Interviewer: The target is a dynein light chain from Chironomini: MAPQIDKGEIDKILTEKIEKILAEEKEFKNGKVKRWSDNIIRECLRELVKLQKPYKFIVTCIINQRCGNGLYQYVSCFSDPTKDIITTMHWKNDIIHCIVSVYALPVL

The starting binder is this nanobody: QVQLQESGGGLVQPGGSLRLSCAASGSTFDDSIVGWYRQVPGKERELVATIFWDDETNFADSARGRFTISRGNAKNTVYLQMNNLKPEDTAVYYCWSVNYRNTFETTWGQGTQVTVSS

Structure prediction before any mutation:
Amino acid sequence: MAPQIDKGEIDKILTEKIEKILAEEKEFKNGKVKRWSDNIIRECLRELVKLQKPYKFIVTCIINQRCGNGLYQYVSCFSDPTKDIITTMHWKNDIIHCIVSVYALPVL
Amino acid sequence: QVQLQESGGGLVQPGGSLRLSCAASGSTFDDSIVGWYRQVPGKERELVATIFWDDETNFADSARGRFTISRGNAKNTVYLQMNNLKPEDTAVYYCWSVNYRNTFETTWGQGTQVTVSS
């Protein structure tokens, strides 16, 4: 049986990369949002690839300005929960709400 | 759109070396993750080497210490240097890339055969 990825390891990757890119940002700027999301996604992908496990990875990133609006993301999958890992990290500071999801699916 | 072409495969004796090339047409490897997979017939593809946009590299345990991956002087080329080749390295080697600027497009090459035998 091939070794599985630990969900906690993915969660740690997400937290570390979101904080690296966003934690020091003091202003929400529409002109930076694409750069923030691209950087978060590519840094997460790098660490997931480095795990060297036979998985397909999908990483999504939503960045929203905190201004009193509601934002919810829900996921439903027809999947094998004993093998598939689906995790979502909600991160926020005073001005930014960032939601990053990883779908880690074993390669057959 | 972007097409990848592998080259440099061939027949080599155990202990020998080969250098595989991956060339992109229609684009460069700027802002890309580039890697090499290999496939033995009837088995799953194995990711053996990866080079990231900032030239950090990563290798499978089976390749670490024997293979290196590098970018060419031309921005559209990546090399896989394979040293101390063993019969179990025999496979079709595929280059792939993912460009994460704009759309995260993924591209595969056609493959090049590497055969290690006496």
């Amino acid at each position: 049986m091939a070794p599985q990825i630990d969900k906690g390891e993915i969660d740690k990757i997400l937290t570390e990369k979101i904080e690296k890119i966003l934690a020091e940002e003091k202003e929400f700027k529409n002109g930076k949002v694409k750069r923030w999301s691209d950087n978060i996604i590519r840094e997460c992908l790098r660490e997931l690839v480095k795990l060297q496990k036979p998985y397909k990875f999908i990483v999504t990133c939503i960045i929203n300005q905190r201004c009193g609006n509601g934002l919810y993301q829900y996921v439903s999958c027809f999947s094998d929960p004993t093998k598939d890992i689906i995790t979502t990290m909600h991160w926020k500071n005073d001005i930014i709400h960032c939601i990053v999801s990883v779908y880690a699916l074993p390669v057959l | 759109q972007v097409q990848l072409q592998e080259s440099g495969g061939g027949l080599v004796q155990p202990g020998g070396s080969l250098r595989l090339s991956c060339a992109a047409s229609g684009s460069t490897f700027d802002d890309s993750i580039v890697g090499w997979y290999r496939q033995v017939p009837g088995k799953e593809r194995e990711l053996v080497a990866t080079i990231f946009w900032d030239d950090e590299t990563n290798f499978a345990d089976s390749a670490r210490g024997r293979f290196t991956i590098s970018r060419g002087n031309a921005k559209n080329t990546v090399y896989l240097q394979m040293n101390n080749l063993k019969p179990e390295d025999t496979a079709v080697y595929y280059c792939w890339s993912v460009n994460y600027r704009n759309t995260f497009e993924t591209t595969w090459g056609q493959g090049t055969q590497v055969t290690v035998s006496s």

Designer: All the structures and binding outcomes here are computational estimates, and none has been measured.

Interviewer: Numbering each chain sequentially, the first variant carries V34T/N58S in the binder. Is binding tightened or loosened?

Designer: Tightened, by the look of the prediction. In CDR2, N58 rests against the target's K50, whereas S58 hydrogen-bonds to the target's Q52, and the binder's E56 now lies against K50. Position 34, in CDR1, has no stable contact as either valine or threonine. The new hydrogen bond may help, but the mutations arrive together, so neither can take the credit. Both go into the working design.

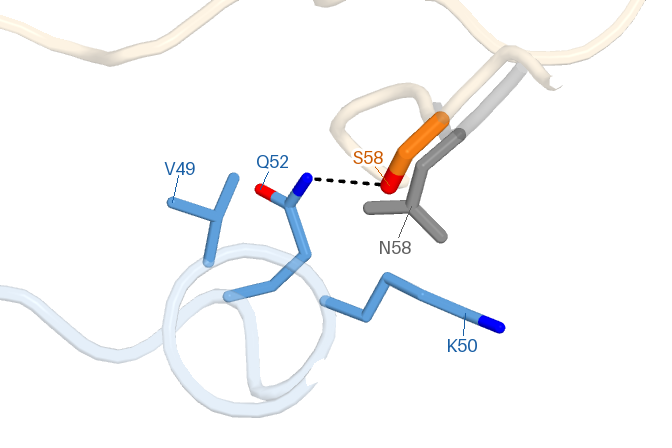
Binder mutation N58S, with the old side chain in gray, the new one in orange, and target residues V49, K50 and Q52 in blue. The close-ups each come from a single predicted structure, whose polar contacts are dashed; some don't hold up in repeat predictions, and the text doesn't count them.

Interviewer: Here is a claim: adding F104S makes a better binder. Agree or disagree?

Designer: Disagree; it is predicted to bind worse. The ring of F104, in CDR3, sits against the target's D38, I41 and L45, and serine keeps none of those contacts. It is probably too small and polar to cover that largely hydrophobic patch. F104 stays.

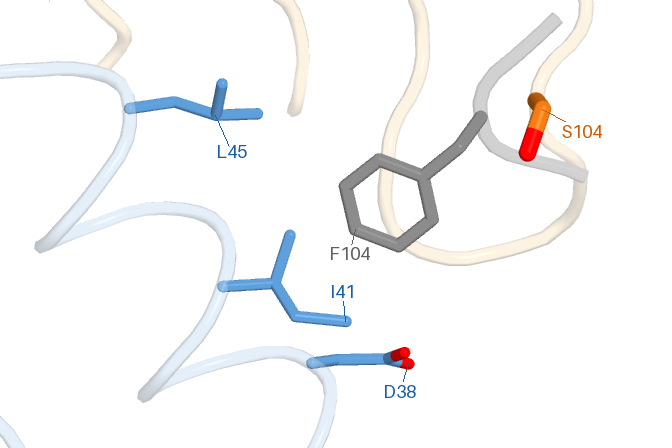
Binder mutation F104S with target residues D38, I41 and L45.

Interviewer: Frankly, is Y100W bad news for binding?

Designer: No, the predicted effect is neutral. Y100, in CDR3, lies against the target's R42 and hydrogen-bonds to it. Tryptophan keeps the packing without the bond, and its broader ring may make up the difference here. With nothing gained, the working design keeps tyrosine.

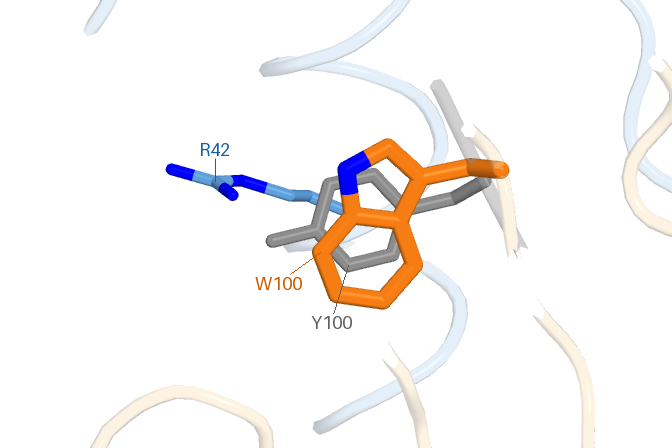
Binder mutation Y100W beside target residue R42.

Interviewer: Does W53Q/R101H bind more tightly or more loosely than the working design?

Designer: Far more loosely, according to the prediction. Beforehand, the binder's W53 spreads across the target's R42, E43 and R46, while its R101 makes a backbone hydrogen bond to the target's K34 and sits near the like-charged R42. The variant cannot be placed reliably on the target, so its contacts are unknown. Losing the large ring plausibly outweighs any relief of charge repulsion, though the effects cannot be separated. Neither mutation is kept.

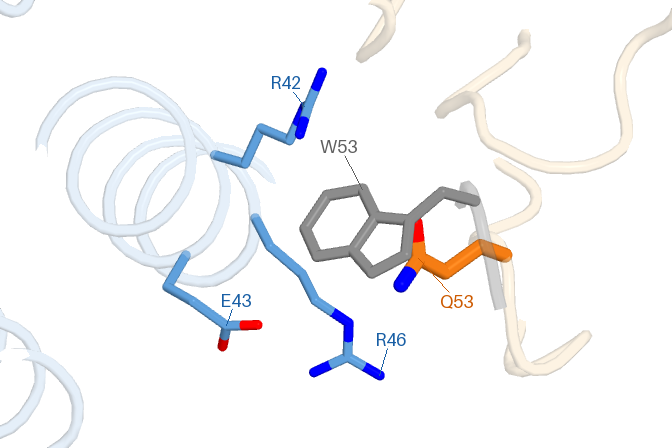
Binder mutation W53Q with target residues R42, E43 and R46.

Interviewer: With D54Q/E56Q, does the hold on the target tighten or loosen?

Designer: It is computed to loosen sharply. In the working design, D54 forms a salt bridge with the target's R46, and E56 with both R46 and K50. Glutamine can hydrogen-bond but has no charge, and the variant finds no convincing bound position. This basic stretch of helix seems to need negative partners, so both acids stay.

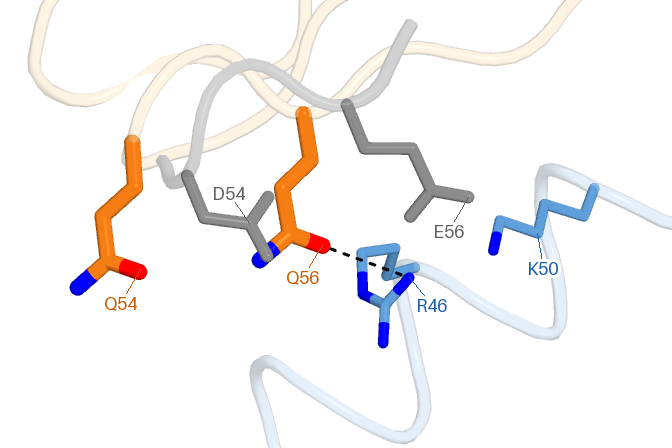
Binder mutations D54Q/E56Q with target residues R46 and K50.

Interviewer: Suppose I say F59N/F104M beats the working design. Do you agree?

Designer: I disagree; predicted binding is far worse. The binder's F59 only grazes the target's Q52, while F104 covers the target's D38, I41 and L45. With one ring replaced by a small amide and the other by a flexible chain, no trustworthy complex emerges. Either change could be responsible, and both are dropped.

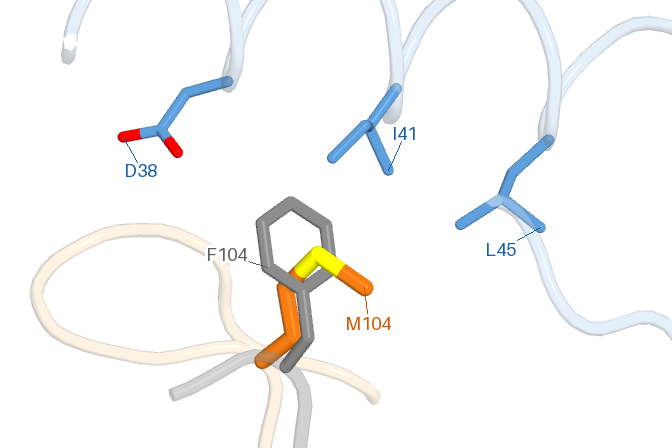
Binder mutation F104M with target residues D38, I41 and L45.

Interviewer: Does F59L on its own spell trouble?

Designer: Yes, modelled binding suffers. Leucine brushes the target's Q52 just as phenylalanine does, so the local contacts do not explain it. Elsewhere, the binder's F104 loses touch with the target's D38. Perhaps F59 helps shape the nanobody's binding face, and it remains in place.

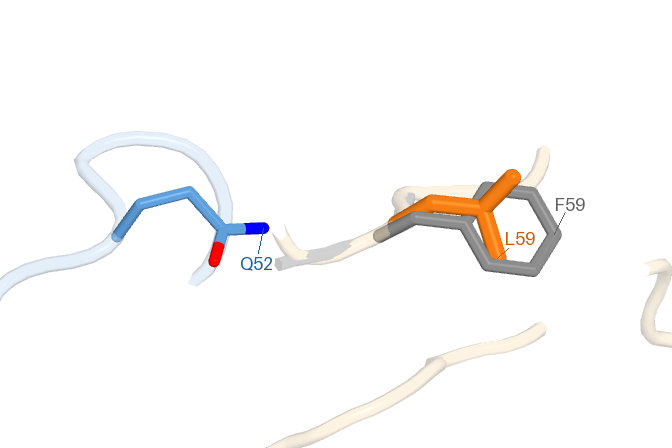
Binder mutation F59L near target residue Q52.

Interviewer: Can you tell me whether D54E/F104I binds more tightly or more loosely than the working design?

Designer: Much more loosely, in the prediction. Both swaps look conservative. Glutamate keeps the charge that D54 offers the target's R46, and isoleucine stays hydrophobic where F104 meets the target's I41 and L45. Yet the bound arrangement becomes uncertain, which suggests that length or shape matters at one or both sites. The variant is set aside.

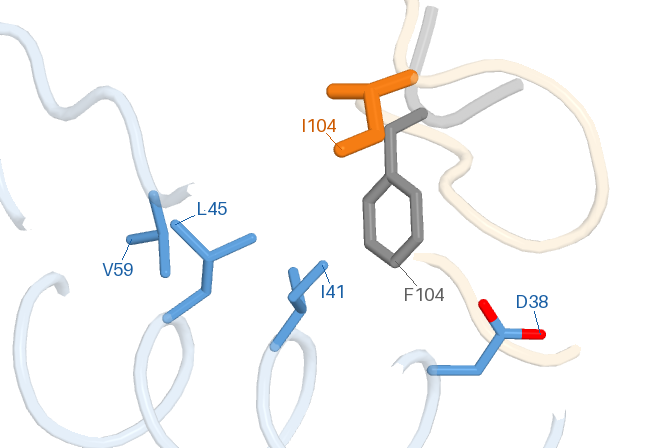
Binder mutation F104I with target residues D38, I41, L45 and V59.

Interviewer: With V98L, is binding tightened or loosened?

Designer: Tightened, going by the model. V98, in CDR3, has no lasting contact with the target, while the longer leucine just reaches the target's L45. More happens elsewhere: the binder's R101 gains packing and a salt bridge with the target's D38, and framework residue E44 meets the target's V107. Leucine may therefore act by adjusting how the loop sits. V98L joins the working design.

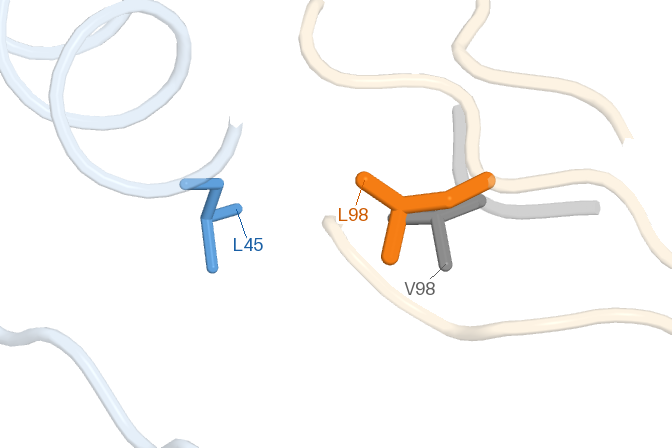
Binder mutation V98L beside target residue L45.

Interviewer: Another claim: on this new background, Y100W gives a better binder. Agree or disagree?

Designer: Disagree; here it is expected to bind worse. Tryptophan again lies against the target's R42 without tyrosine's hydrogen bond. This time the binder's E44 also leaves the target's V107, and its R101 loses the backbone bond to the target's K34 and the packing against D38. The bulkier ring may be harder to accommodate with L98 present, so a previously neutral mutation becomes costly. Y100 stays.

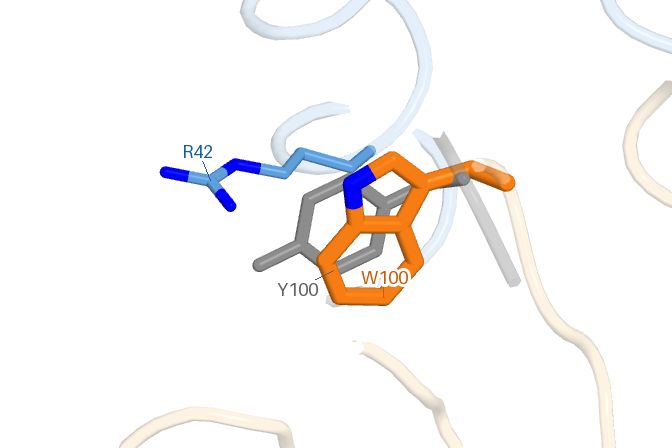
Binder mutation Y100W with target residue R42.

Interviewer: Plainly put, is T103S/E105A bad news?

Designer: No, good news: predicted binding rises. Neither CDR3 position holds onto the target before or after. The binder's I33 gains contact with the target's L45, but its E44 parts from the target's V107, and its R101 loses packing against the target's D38 and a hydrogen bond to N39. That mixed exchange does not clearly explain the gain. Both mutations are carried forward.

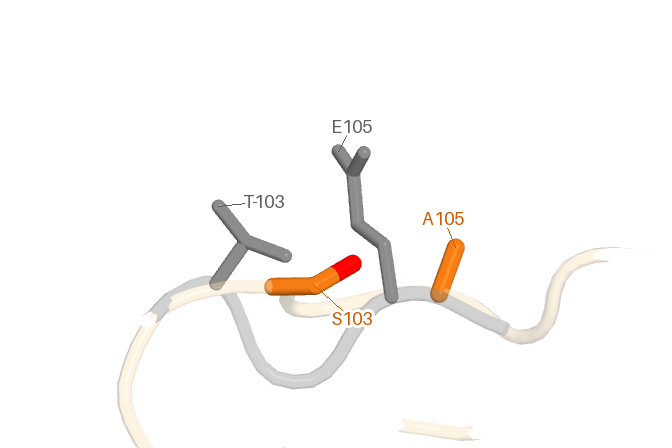
Binder mutations T103S/E105A, with no target residue near enough to draw.

Interviewer: Would R101Q bind more tightly or more loosely than this working design?

Designer: More loosely, the prediction says. R101 makes a backbone hydrogen bond to the target's K34, whereas glutamine only skims K34 and D38. The contact between the binder's I33 and the target's L45 also disappears. Arginine may help position the loop, which would explain how a side-chain swap can cost a backbone bond. R101 is retained.

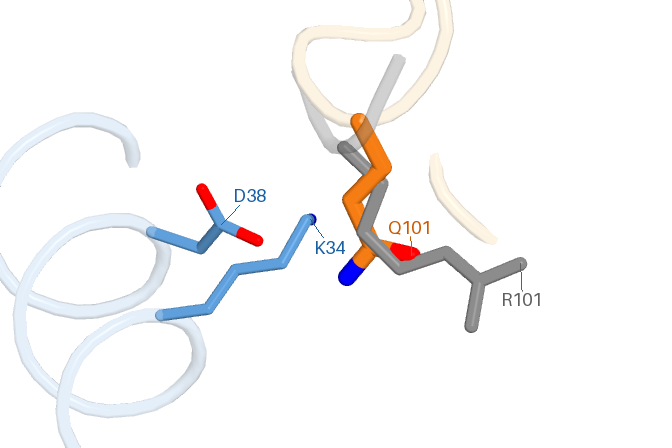
Binder mutation R101Q with target residues K34 and D38.

Interviewer: Does S32Y/F104G tighten binding or loosen it?

Designer: Seemingly neither, as computed. Position 32, in CDR1, does not engage the target as serine or tyrosine. In the current working design F104 no longer has a stable contact either, and glycine makes none, which may be why removing the ring is tolerated in this pair when F104S earlier is not. The binder's R101 regains packing against the target's D38, but the working design is unchanged.

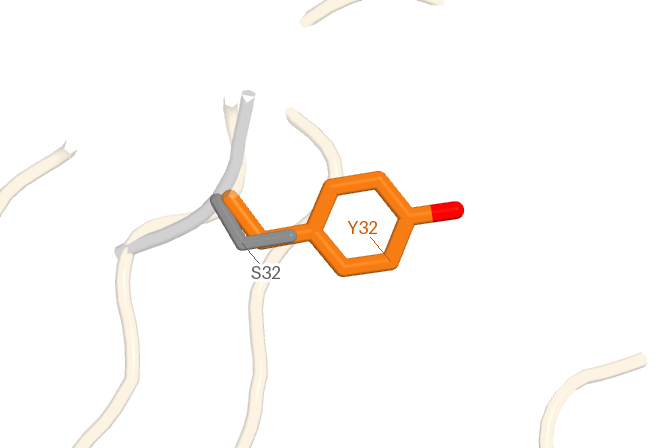
Binder mutation S32Y, with no target residue close enough to show.

Interviewer: Say D54Q/Y100A is a better binder than the working design. Agree or disagree?

Designer: Disagree; it is modelled as far worse. D54Q removes the charge that pairs with the target's R46, and Y100A removes the ring and hydroxyl of the residue that holds the target's R42. No dependable placement remains. Weakening the hold on both arginines is a likely cause, though the share of each is unknown. Neither mutation goes forward.

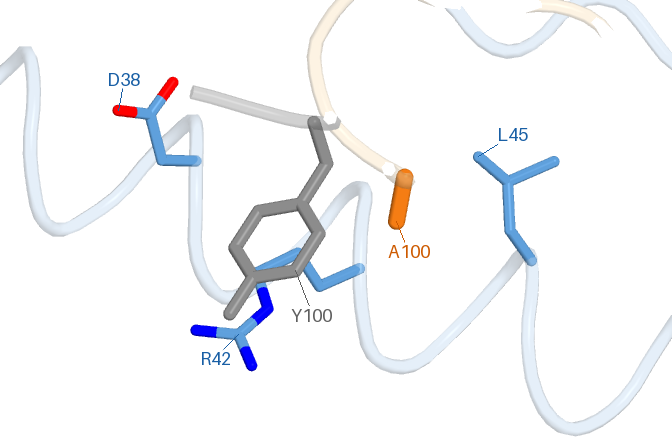
Binder mutation Y100A with target residues D38, R42 and L45.

Interviewer: Is F52D bad news for binding?

Designer: Yes, predicted binding suffers badly. F52, in CDR2, nestles against the target's R46, V49 and K50, and with aspartate the model cannot settle on a complex. An acid might seem suited to those basic neighbors, but arginine and lysine also have long hydrocarbon stems. Together with V49, they probably form a seat for a ring that a short, charged side chain cannot fill. F52 stays.

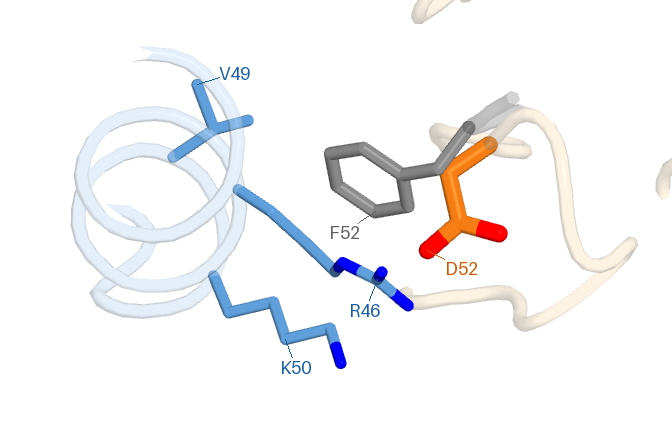
Binder mutation F52D with target residues R46, V49 and K50.

Interviewer: Compared with the working design, does S58W/R101Y bind more tightly or more loosely?

Designer: Far more loosely, by the computed estimate. The binder's S58 hydrogen-bonds to the target's Q52, and its R101 has the backbone bond to the target's K34. With bulky aromatics at both positions, the binding geometry is too uncertain to read. Crowding or lost polar contacts could account for it, and the pair is discarded.

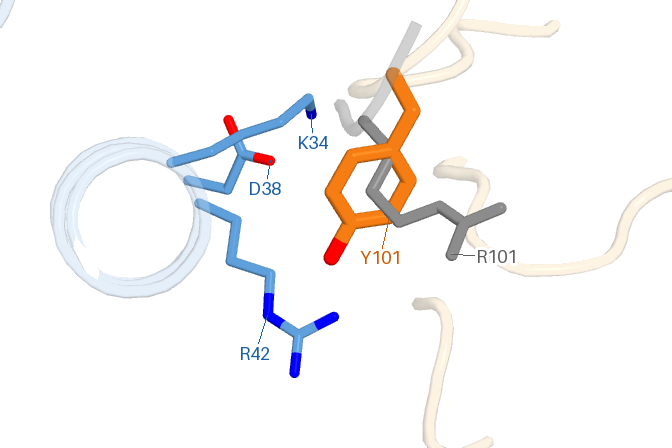
Binder mutation R101Y with target residues K34, D38 and R42.

Interviewer: With D54G/R101I, is binding tightened or loosened?

Designer: Greatly loosened, the prediction suggests. Glycine cannot make D54's salt bridge to the target's R46, and isoleucine puts a branched, nonpolar side chain where R101 meets the target's K34. No credible bound structure results, so the damage cannot be assigned to either one. Both are left out.

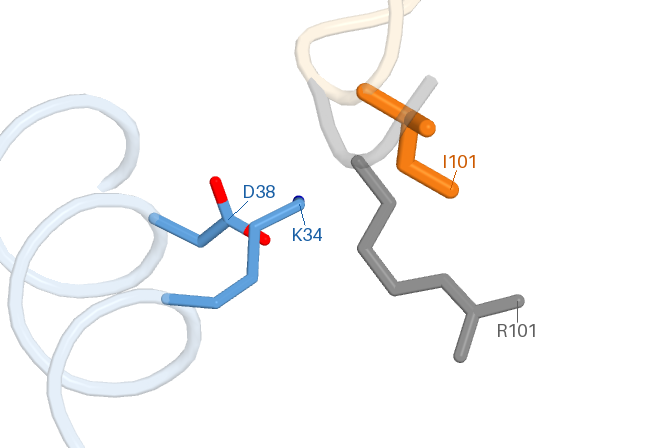
Binder mutation R101I with target residues K34 and D38.

Interviewer: Which design comes out best overall?

Designer: The one carrying V34T/N58S/V98L/T103S/E105A. It is predicted to bind far better than the starting nanobody, with a confidently modelled interface. Its sequence is: QVQLQESGGGLVQPGGSLRLSCAASGSTFDDSITGWYRQVPGKERELVATIFWDDETSFADSARGRFTISRGNAKNTVYLQMNNLKPEDTAVYYCWSLNYRNSFATTWGQGTQVTVSS

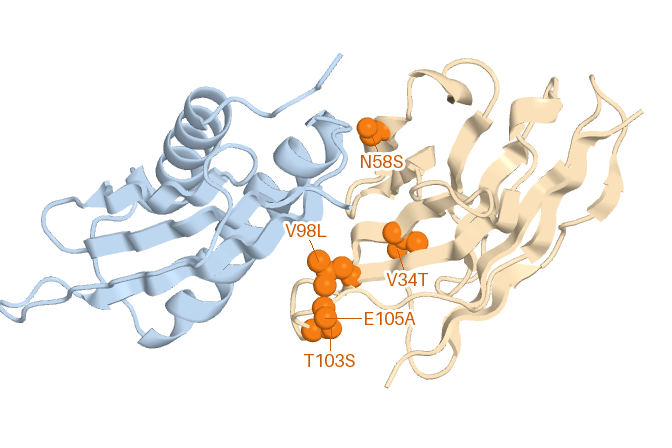
The whole final complex, with the target in pale blue, the binder in pale orange, and the side chains that differ from the start as orange spheres.

Interviewer: What does this target want from a binder?

Designer: The predictions favor aromatic rings and acids against the target's basic helical face, mostly supplied by CDR2. The binder's F52 and W53 cover the target's R42, E43, R46, V49 and K50 between them, while its D54 and E56 pair with R46 and K50. From CDR3, the predictions favor tyrosine at 100, which both packs against and hydrogen-bonds to the target's R42, and arginine at 101, with its backbone bond to the target's K34.

Around that core, the best design has a small polar serine at 58 for the target's Q52, and hydrophobic I33 and L98 by the target's L45. Its T50 meets the target's V49, and its E44 the target's L108.

The predictions argue against putting an acid at binder position 52, neutralizing 54 and 56 together, or trading R101 for glutamine. Replacing W53 also looks risky, though that evidence comes from a paired mutation. They favor keeping F59 despite its faint contact, and judging each mutation in its current background, since tolerance at positions 100 and 104 appears to shift as the rest of the binder changes.